# Reading the Interface of a Minibinder and a TetR/AcrR Regulator

The starting design is a 93-residue helical minibinder set against a TetR/AcrR family transcriptional regulator from Pseudomonas aeruginosa.

Target sequence: MTSNRLDKRELILAKGSEVMTRRGYHGTGVLEIVQAARIPKGSFYHYFDSKEAFAQQALEHVYAPRLARYAQALGDSRFSPRKRVLRYYGELLEHFARQEKPEYHCFIGSLSFEMAELSPPIAAKVESILQASARILQDCLEQARGGGG

Starting binder: MSEFERLVRHLYRVFDAFERALDARYASGDVEGIAERIAEGGFSPEDRAVIEEFASFLASFPEREVYDILGGFYAIPKELAALIIRLVERRRR

Computed backbone of the complex, before any changes:
Amino acid sequence: MTSNRLDKRELILAKGSEVMTRRGYHGTGVLEIVQAARIPKGSFYHYFDSKEAFAQQALEHVYAPRLARYAQALGDSRFSPRKRVLRYYGELLEHFARQEKPEYHCFIGSLSFEMAELSPPIAAKVESILQASARILQDCLEQARGGGG
Amino acid sequence: MSEFERLVRHLYRVFDAFERALDARYASGDVEGIAERIAEGGFSPEDRAVIEEFASFLASFPEREVYDILGGFYAIPKELAALIIRLVERRRR
Repeated sequence: MTSNRLDKRELILAKGSEVMTRRGYHGTGVLEIVQAARIPKGSFYHYFDSKEAFAQQALEHVYAPRLARYAQALGDSRFSPRKRVLRYYGELLEHFARQEKPEYHCFIGSLSFEMAELSPPIAAKVESILQASARILQDCLEQARGGGG
Repeated sequence: MSEFERLVRHLYRVFDAFERALDARYASGDVEGIAERIAEGGFSPEDRAVIEEFASFLASFPEREVYDILGGFYAIPKELAALIIRLVERRRR
């Protein structure tokens, strides 16, 4: 896979997920995705077999780095497990609270709401991301000071 | 107070309730499955009322927005988010 093809695929994933988050799965066509990424209409199917396949790969693209950062934060041995968790969520809440023009948009939340009963592949991807997040949190919290060391 | 300011106030109250529940589980030494156990009944009656008040507030929101609010950016543990969603749905009946 060439560097140029990788760059375009990731651009489509990034821009398409932004549009799909705002407009929903059913409200976002292939045309809207390619227009957001500023690529030719015919290029979409060069990278993705379907909008459903796009959504699955977009979930992975958006959330794999976030899960890695979450795992890093909750694995930060400079702080107790309790403090890692409370710092992580407290900082997110502070960031949320500072919004001057608040919007409530979450890609995985939107897809979960809309597609959980309509697309087994999307539902499975959503579930795997949520389970990975829960496992990271649970592993952190079970590291009691004397036991989790 | 704006709707957003009320949402933020509720989220801070829920965060404080979660902190107290977490502290109680650590104090007992029972840390296995801690997030799940908190969601299943780990709140004091006073803090459970905080959770219930948040659910009542969220019941006035479009259902999709509830999922957007409780998703990744403002995430509380998925078990607690699931509890809150269930409480919101009960209030919409």

The binder's first helix runs from target Phe96 and Tyr104, past Leu93 and Leu86, to Arg82 and Leu141. Its fourth helix rests against target Tyr104 and Phe113, and the following loop adds further contacts.

All structures and binding effects here come from computer modelling, not measurement. Each round alters the parent sequence, meaning the best design so far.

## 1. Y26D+R64I

Binder Tyr26 lies against target Arg82, Leu141 and Ala144, while binder Arg64 meets target Thr21, Ser110 and Phe113. What happens when they become aspartate and isoleucine?

The result is a large predicted loss, with no reliable placement of the binder. Both old side chains offer hydrogen bonds as well as packing, and either replacement could be responsible.

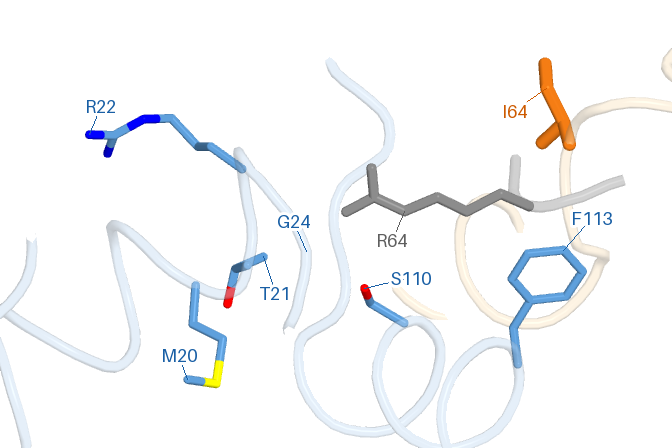
R64I overlaid on the parent's pose, with the old side chain gray, the new one orange and target residues, including Thr21, Ser110 and Phe113, blue. In every panel, a dashed line is a polar contact in that particular model; a bond that most other predictions lack is treated as absent in the text.

## 2. F4L+G71E

Binder Phe4 nestles among target Phe96, Ala97, Pro102 and Tyr104, and loop residue Gly71 grazes target Cys106. Can leucine and glutamate take their places?

Predicted binding is far weaker, and the pose becomes uncertain. Leucine may underfill the aromatic site, or glutamate may crowd the loop.

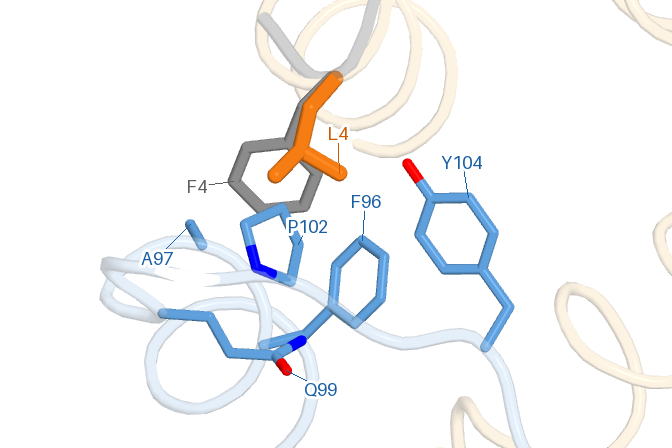
F4L overlaid on the parent's pose, near target Phe96, Pro102 and Tyr104.

## 3. Y12R+K78H

Binder Tyr12 rests on target Leu93, while Lys78, in the fifth helix, skims the target around Leu130. How do arginine and histidine compare?

Predicted binding is improved, and this variant becomes the parent sequence. Arg12 keeps the Leu93 contact and adds a salt bridge to target Glu94, while His78 settles onto Leu130. Arginine plausibly suits a spot where a hydrophobic residue borders an acid, though either replacement may contribute.

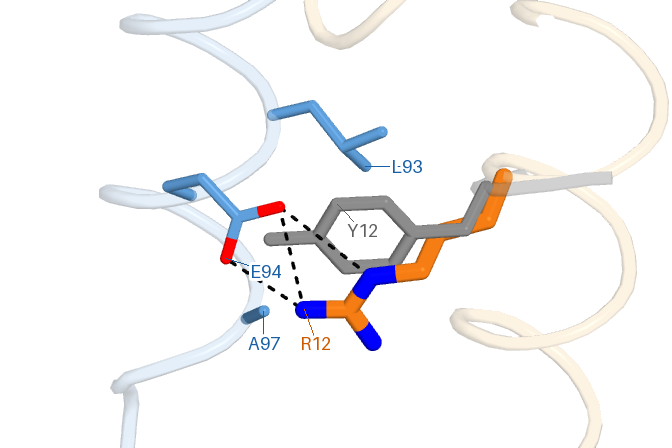
Y12R beside target Leu93, Glu94 and Ala97.

## 4. E65N+F73Y

Binder Glu65 brushes target Tyr104, and binder Phe73 now leans on target Tyr63. Does it matter if one loses its charge and the other gains a hydroxyl?

The pair is predicted to be neutral, so the parent stays. Asn65 makes no lasting contact and Tyr73 only grazes target Leu92, suggesting that the old contacts contribute little here.

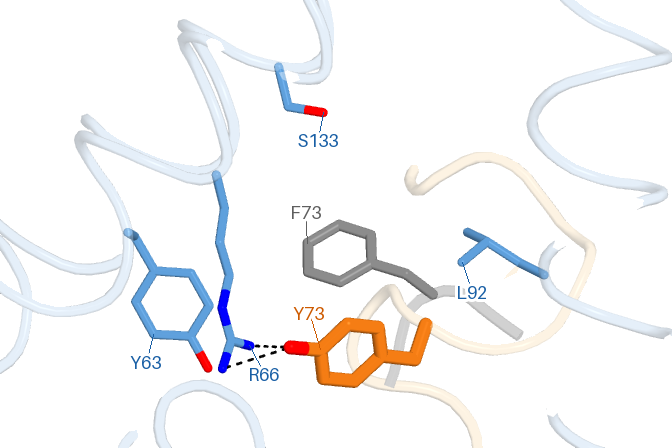
F73Y among target Tyr63, Arg66, Leu92 and Ser133.

## 5. F15H+D68S

Binder Phe15 covers target Leu86, Tyr89 and Gly90. Binder Asp68 touches target Tyr104 and His105 and hydrogen-bonds to the Cys106 backbone. What do smaller side chains do here?

Predicted binding is unchanged, and neither is kept. His15 lies against Tyr89 and Leu93, while Ser68 retains only His105. New contacts from binder Phe73 may offset these losses and those at binder Phe18.

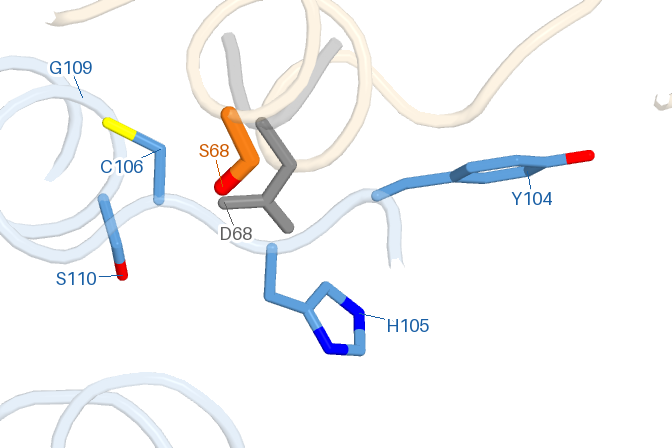
D68S near target Tyr104, His105 and Cys106.

## 6. D23W+G33N

Binder Asp23 forms a salt bridge with target Arg82, and loop residue Gly33 sits lightly by target Gln138 and Glu142. How do tryptophan and asparagine fare?

The combination is computed to be unfavorable. Trp23 spreads over target Pro81, Arg82, Val85 and Leu141, and the Asn33 backbone hydrogen-bonds to Gln138. The added contacts apparently cannot repay the lost charge pair and the loosened packing of binder Phe15 and Phe18.

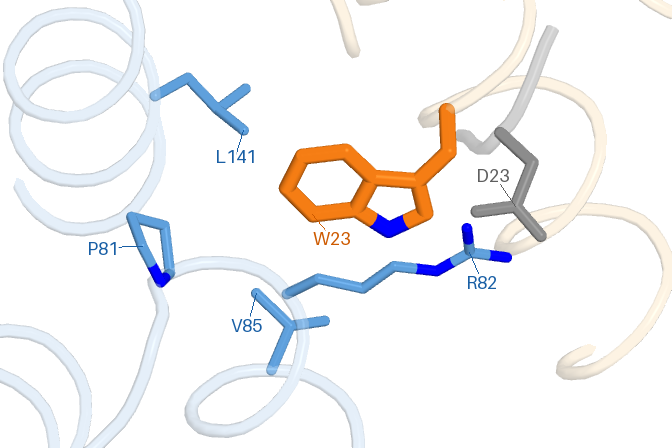
D23W with target Pro81, Arg82, Val85 and Leu141.

## 7. L22D+D23K

Binder Leu22 touches target Leu86 and Leu141, next to the bridge from binder Asp23 to target Arg82. What if the acid moves to position 22 and lysine follows it?

Predicted binding is much weaker, and no dependable pose emerges. In the parent's arrangement, an acid would face two leucines and a positive charge would face arginine, both likely costly.

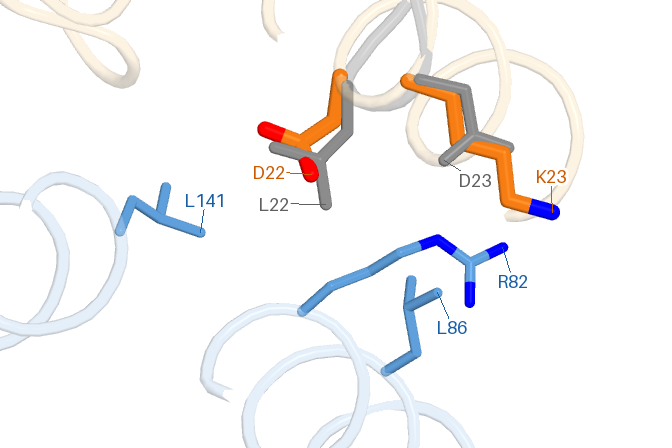
L22D+D23K overlaid on the parent's pose, by target Arg82, Leu86 and Leu141.

## 8. E65R+Y74R

Binder Glu65 is at the fringe of target Tyr104, and loop residue Tyr74 contacts target Phe96. What comes of arginine at both positions?

Predicted binding stays about level, and the parent is retained. Arg65 lies along Tyr104, whereas Arg74 leaves Phe96 and only skims its neighbors. One gained contact may balance one lost.

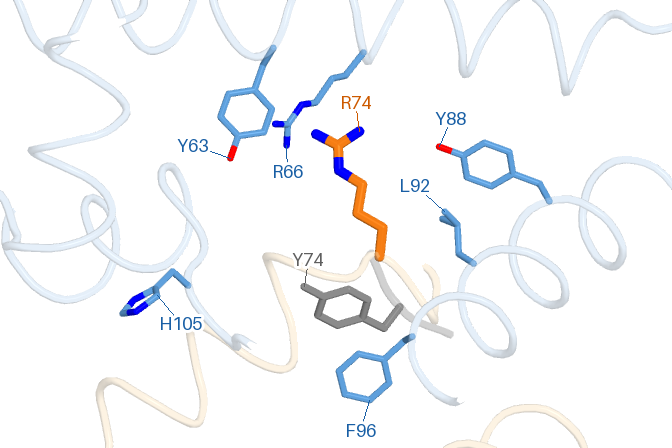
Y74R amid target Tyr63, Arg66, Leu92 and Phe96.

## 9. A35I+G71A

Binder Ala35, in the second helix, touches target Leu137 and makes a backbone hydrogen bond to Gln138. Binder Gly71 lies near target Cys106 and Ile108. How does extra hydrophobic bulk register?

It is predicted to be neutral and is not adopted. Ile35 reaches target Leu141 as well as Leu137 but gives up the hydrogen bond, possibly an even trade. Ala71 remains peripheral.

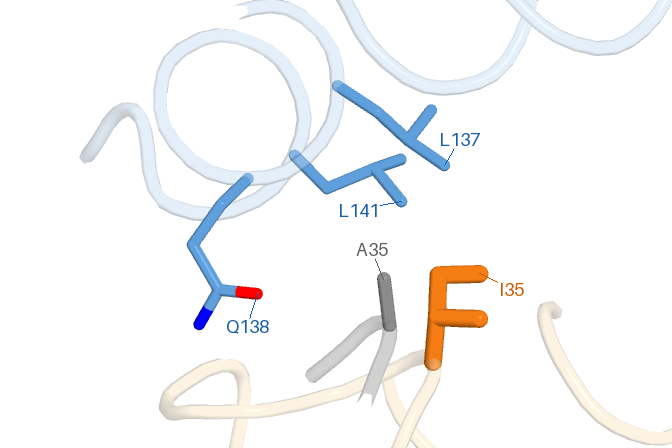
A35I beside target Leu137, Gln138 and Leu141.

## 10. R12V+Y74F

Binder Arg12 engages target Leu93 and Glu94, and binder Tyr74 meets target Phe96. What follows when both turn nonpolar?

This round gives a predicted loss. Val12 keeps Leu93 but cannot pair with Glu94, and Phe74 shifts to target Leu67, Tyr70 and Ser133. The missing salt bridge is a likely cause, although the loop's movement may also count.

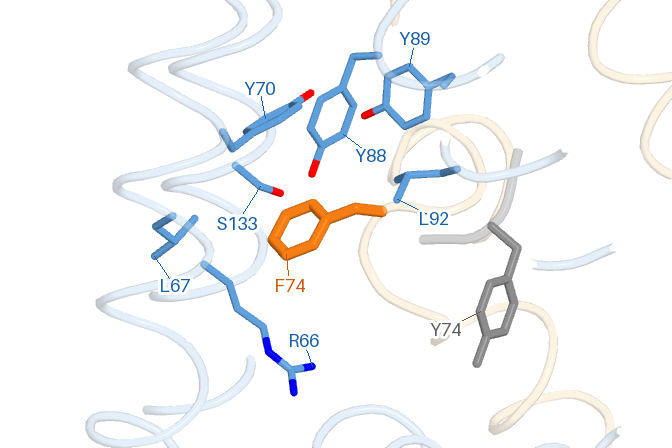
Y74F near target Leu67, Tyr70 and Ser133, with the old binder overlaid on the new pose.

## 11. L7N+R12K

Binder Leu7 sits against target Phe96 and Tyr104, and binder Arg12 pairs with target Glu94. Can asparagine and lysine do those jobs?

Predicted binding is reduced. Asn7 exchanges its hydrophobic packing for a hydrogen bond to Tyr104. Lys12 touches target Leu93 but, despite its charge, forms no bridge. Arginine's longer reach may matter, though the polar residue at position 7 could also explain the result.

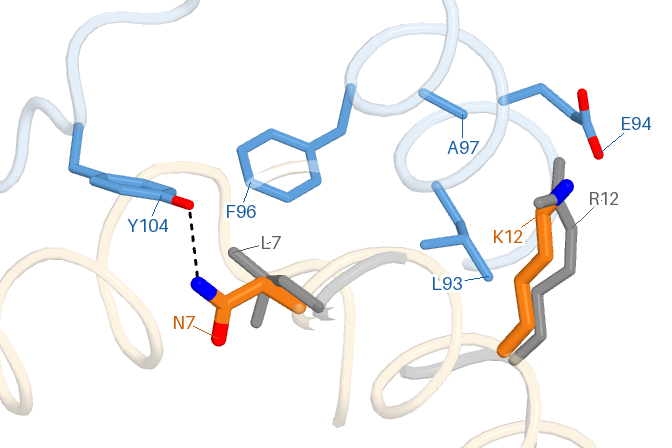
L7N+R12K with target Leu93, Glu94, Phe96 and Tyr104.

## 12. A75V+H78K

Binder Ala75, in the loop, touches target Leu93, and binder His78 touches target Leu130. What happens with valine at 75 and the original lysine back at 78?

Predicted binding is essentially unchanged, so the parent stands. Val75 contacts target Phe96, and Lys78 still reaches Leu130. This hints that Arg12 matters more than His78 in round 3, unless valine masks a cost.

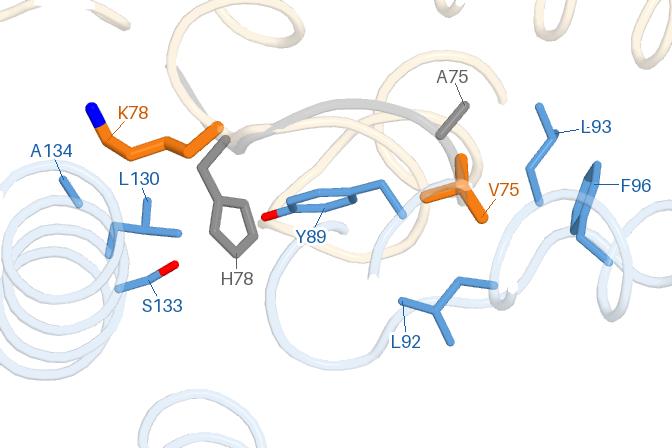
A75V+H78K near target Leu93, Phe96 and Leu130.

## 13. E32H+G33L

Binder Glu32 and Gly33 make only glancing contact with target Gln138 and Glu142. Does this loop respond to histidine and leucine?

The replacements are predicted to be neutral and are set aside. His32 grazes Glu142 and Leu33 finds no stable partner, so these side chains probably lie outside the main interface.

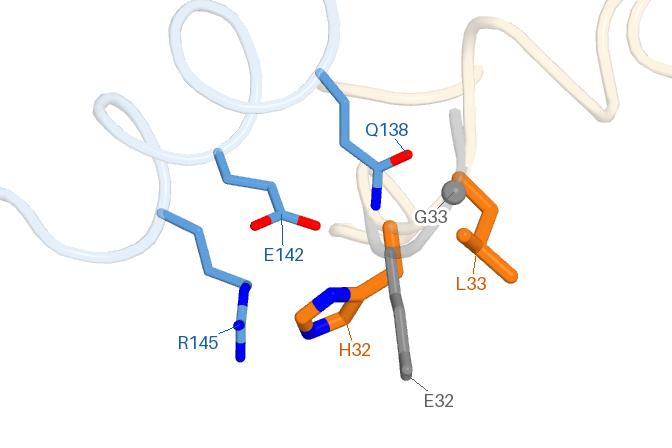
E32H+G33L by target Gln138, Glu142 and Arg145.

## 14. F15H+A75V

Binder Phe15 lies on target Leu86, Tyr89 and Gly90, and binder Ala75 on target Leu93. Each replacement has appeared in a neutral pair, so what do they do together?

They yield a predicted gain and enter the parent sequence. His15 meets Tyr89 and Leu93, and Val75 meets target Phe96. Binder Phe73 adds target Leu67 and Tyr70, and binder Tyr74 adds target Leu92, although binder Phe18 loses its contacts.

The two may jointly seat the loop better, or their earlier partners may have hidden a benefit. Neither can be credited alone.

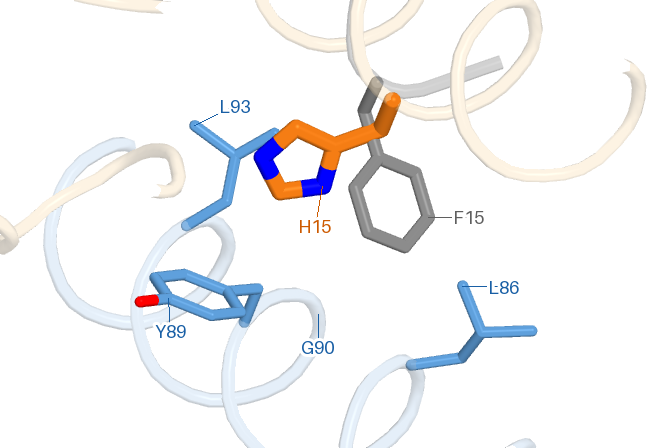
F15H among target Leu86, Tyr89, Gly90 and Leu93.

## 15. E19L+D23M

Binder Glu19 and Asp23 both form salt bridges with target Arg82, and Glu19 also touches target Leu86. How do hydrophobic side chains compare?

They are computed to be strongly unfavorable. Leu19 keeps Leu86 and Met23 lies against Arg82, but both bridges vanish, and binder Tyr26 loses its hold on target Arg82 and Leu141. The acids probably anchor this end of the helix.

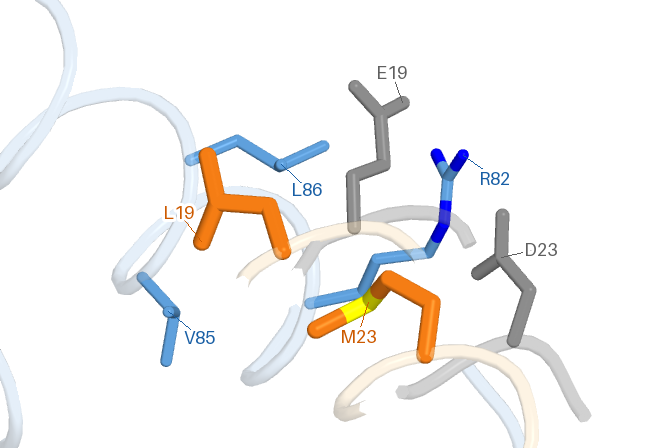
E19L+D23M facing target Arg82, Val85 and Leu86.

## 16. E19L+R64V

Binder Glu19 pairs with target Arg82. Binder Arg64 hydrogen-bonds to target Ser110, rests on Phe113 and now bridges to Glu114. What if both turn hydrophobic while binder Asp23 stays?

The pair is predicted to be deleterious, and the parent is kept. Leu19 still touches target Leu86 and Val64 still touches Phe113, but their polar interactions disappear. The loss is milder than in round 15, perhaps because Asp23 remains to pair with Arg82.

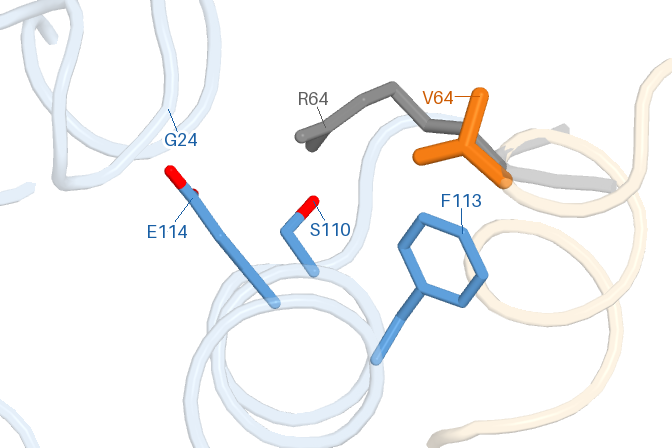
R64V near target Ser110, Phe113 and Glu114.

## What the target wants

The best design comes from round 14 and carries Y12R+F15H+A75V+K78H. Its predicted binding is much stronger than the starting design's, and its interface is modelled with confidence.

Final binder: MSEFERLVRHLRRVHDAFERALDARYASGDVEGIAERIAEGGFSPEDRAVIEEFASFLASFPEREVYDILGGFYVIPHELAALIIRLVERRRR

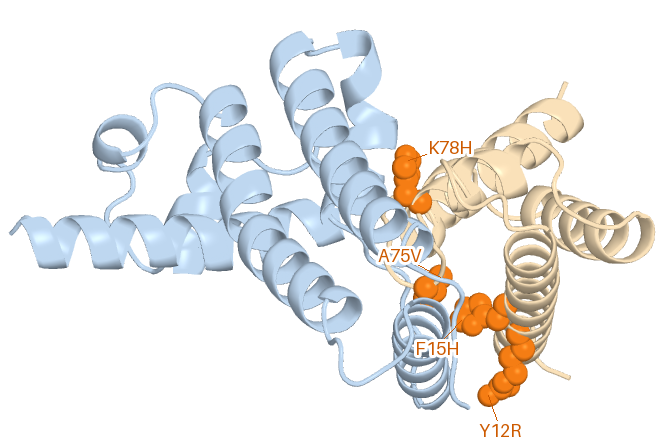
The final complex, with the target pale blue, the binder pale orange and side chains that differ from the start as orange spheres.

The predictions favor hydrophobic packing flanked by matched charges. Binder Phe4, Leu7, Val8 and Leu11 cover the patch around target Phe96. Acids at binder positions 19 and 23 face target Arg82, supported by Leu22 and Tyr26, while arginines at 12 and 64 reach target Glu94 and Glu114. His15 and Val75 are favored together, alongside aromatic loop residues at 73 and 74. Binder positions 32 and 65 look permissive.

Because every replacement is tested with a partner, the individual preferences remain inferences. The predictions argue against trading salt bridges for hydrophobic bulk, pointing a positive charge at target Arg82, shrinking binder Phe4 or Tyr26, and putting polar side chains at binder positions 7 and 22.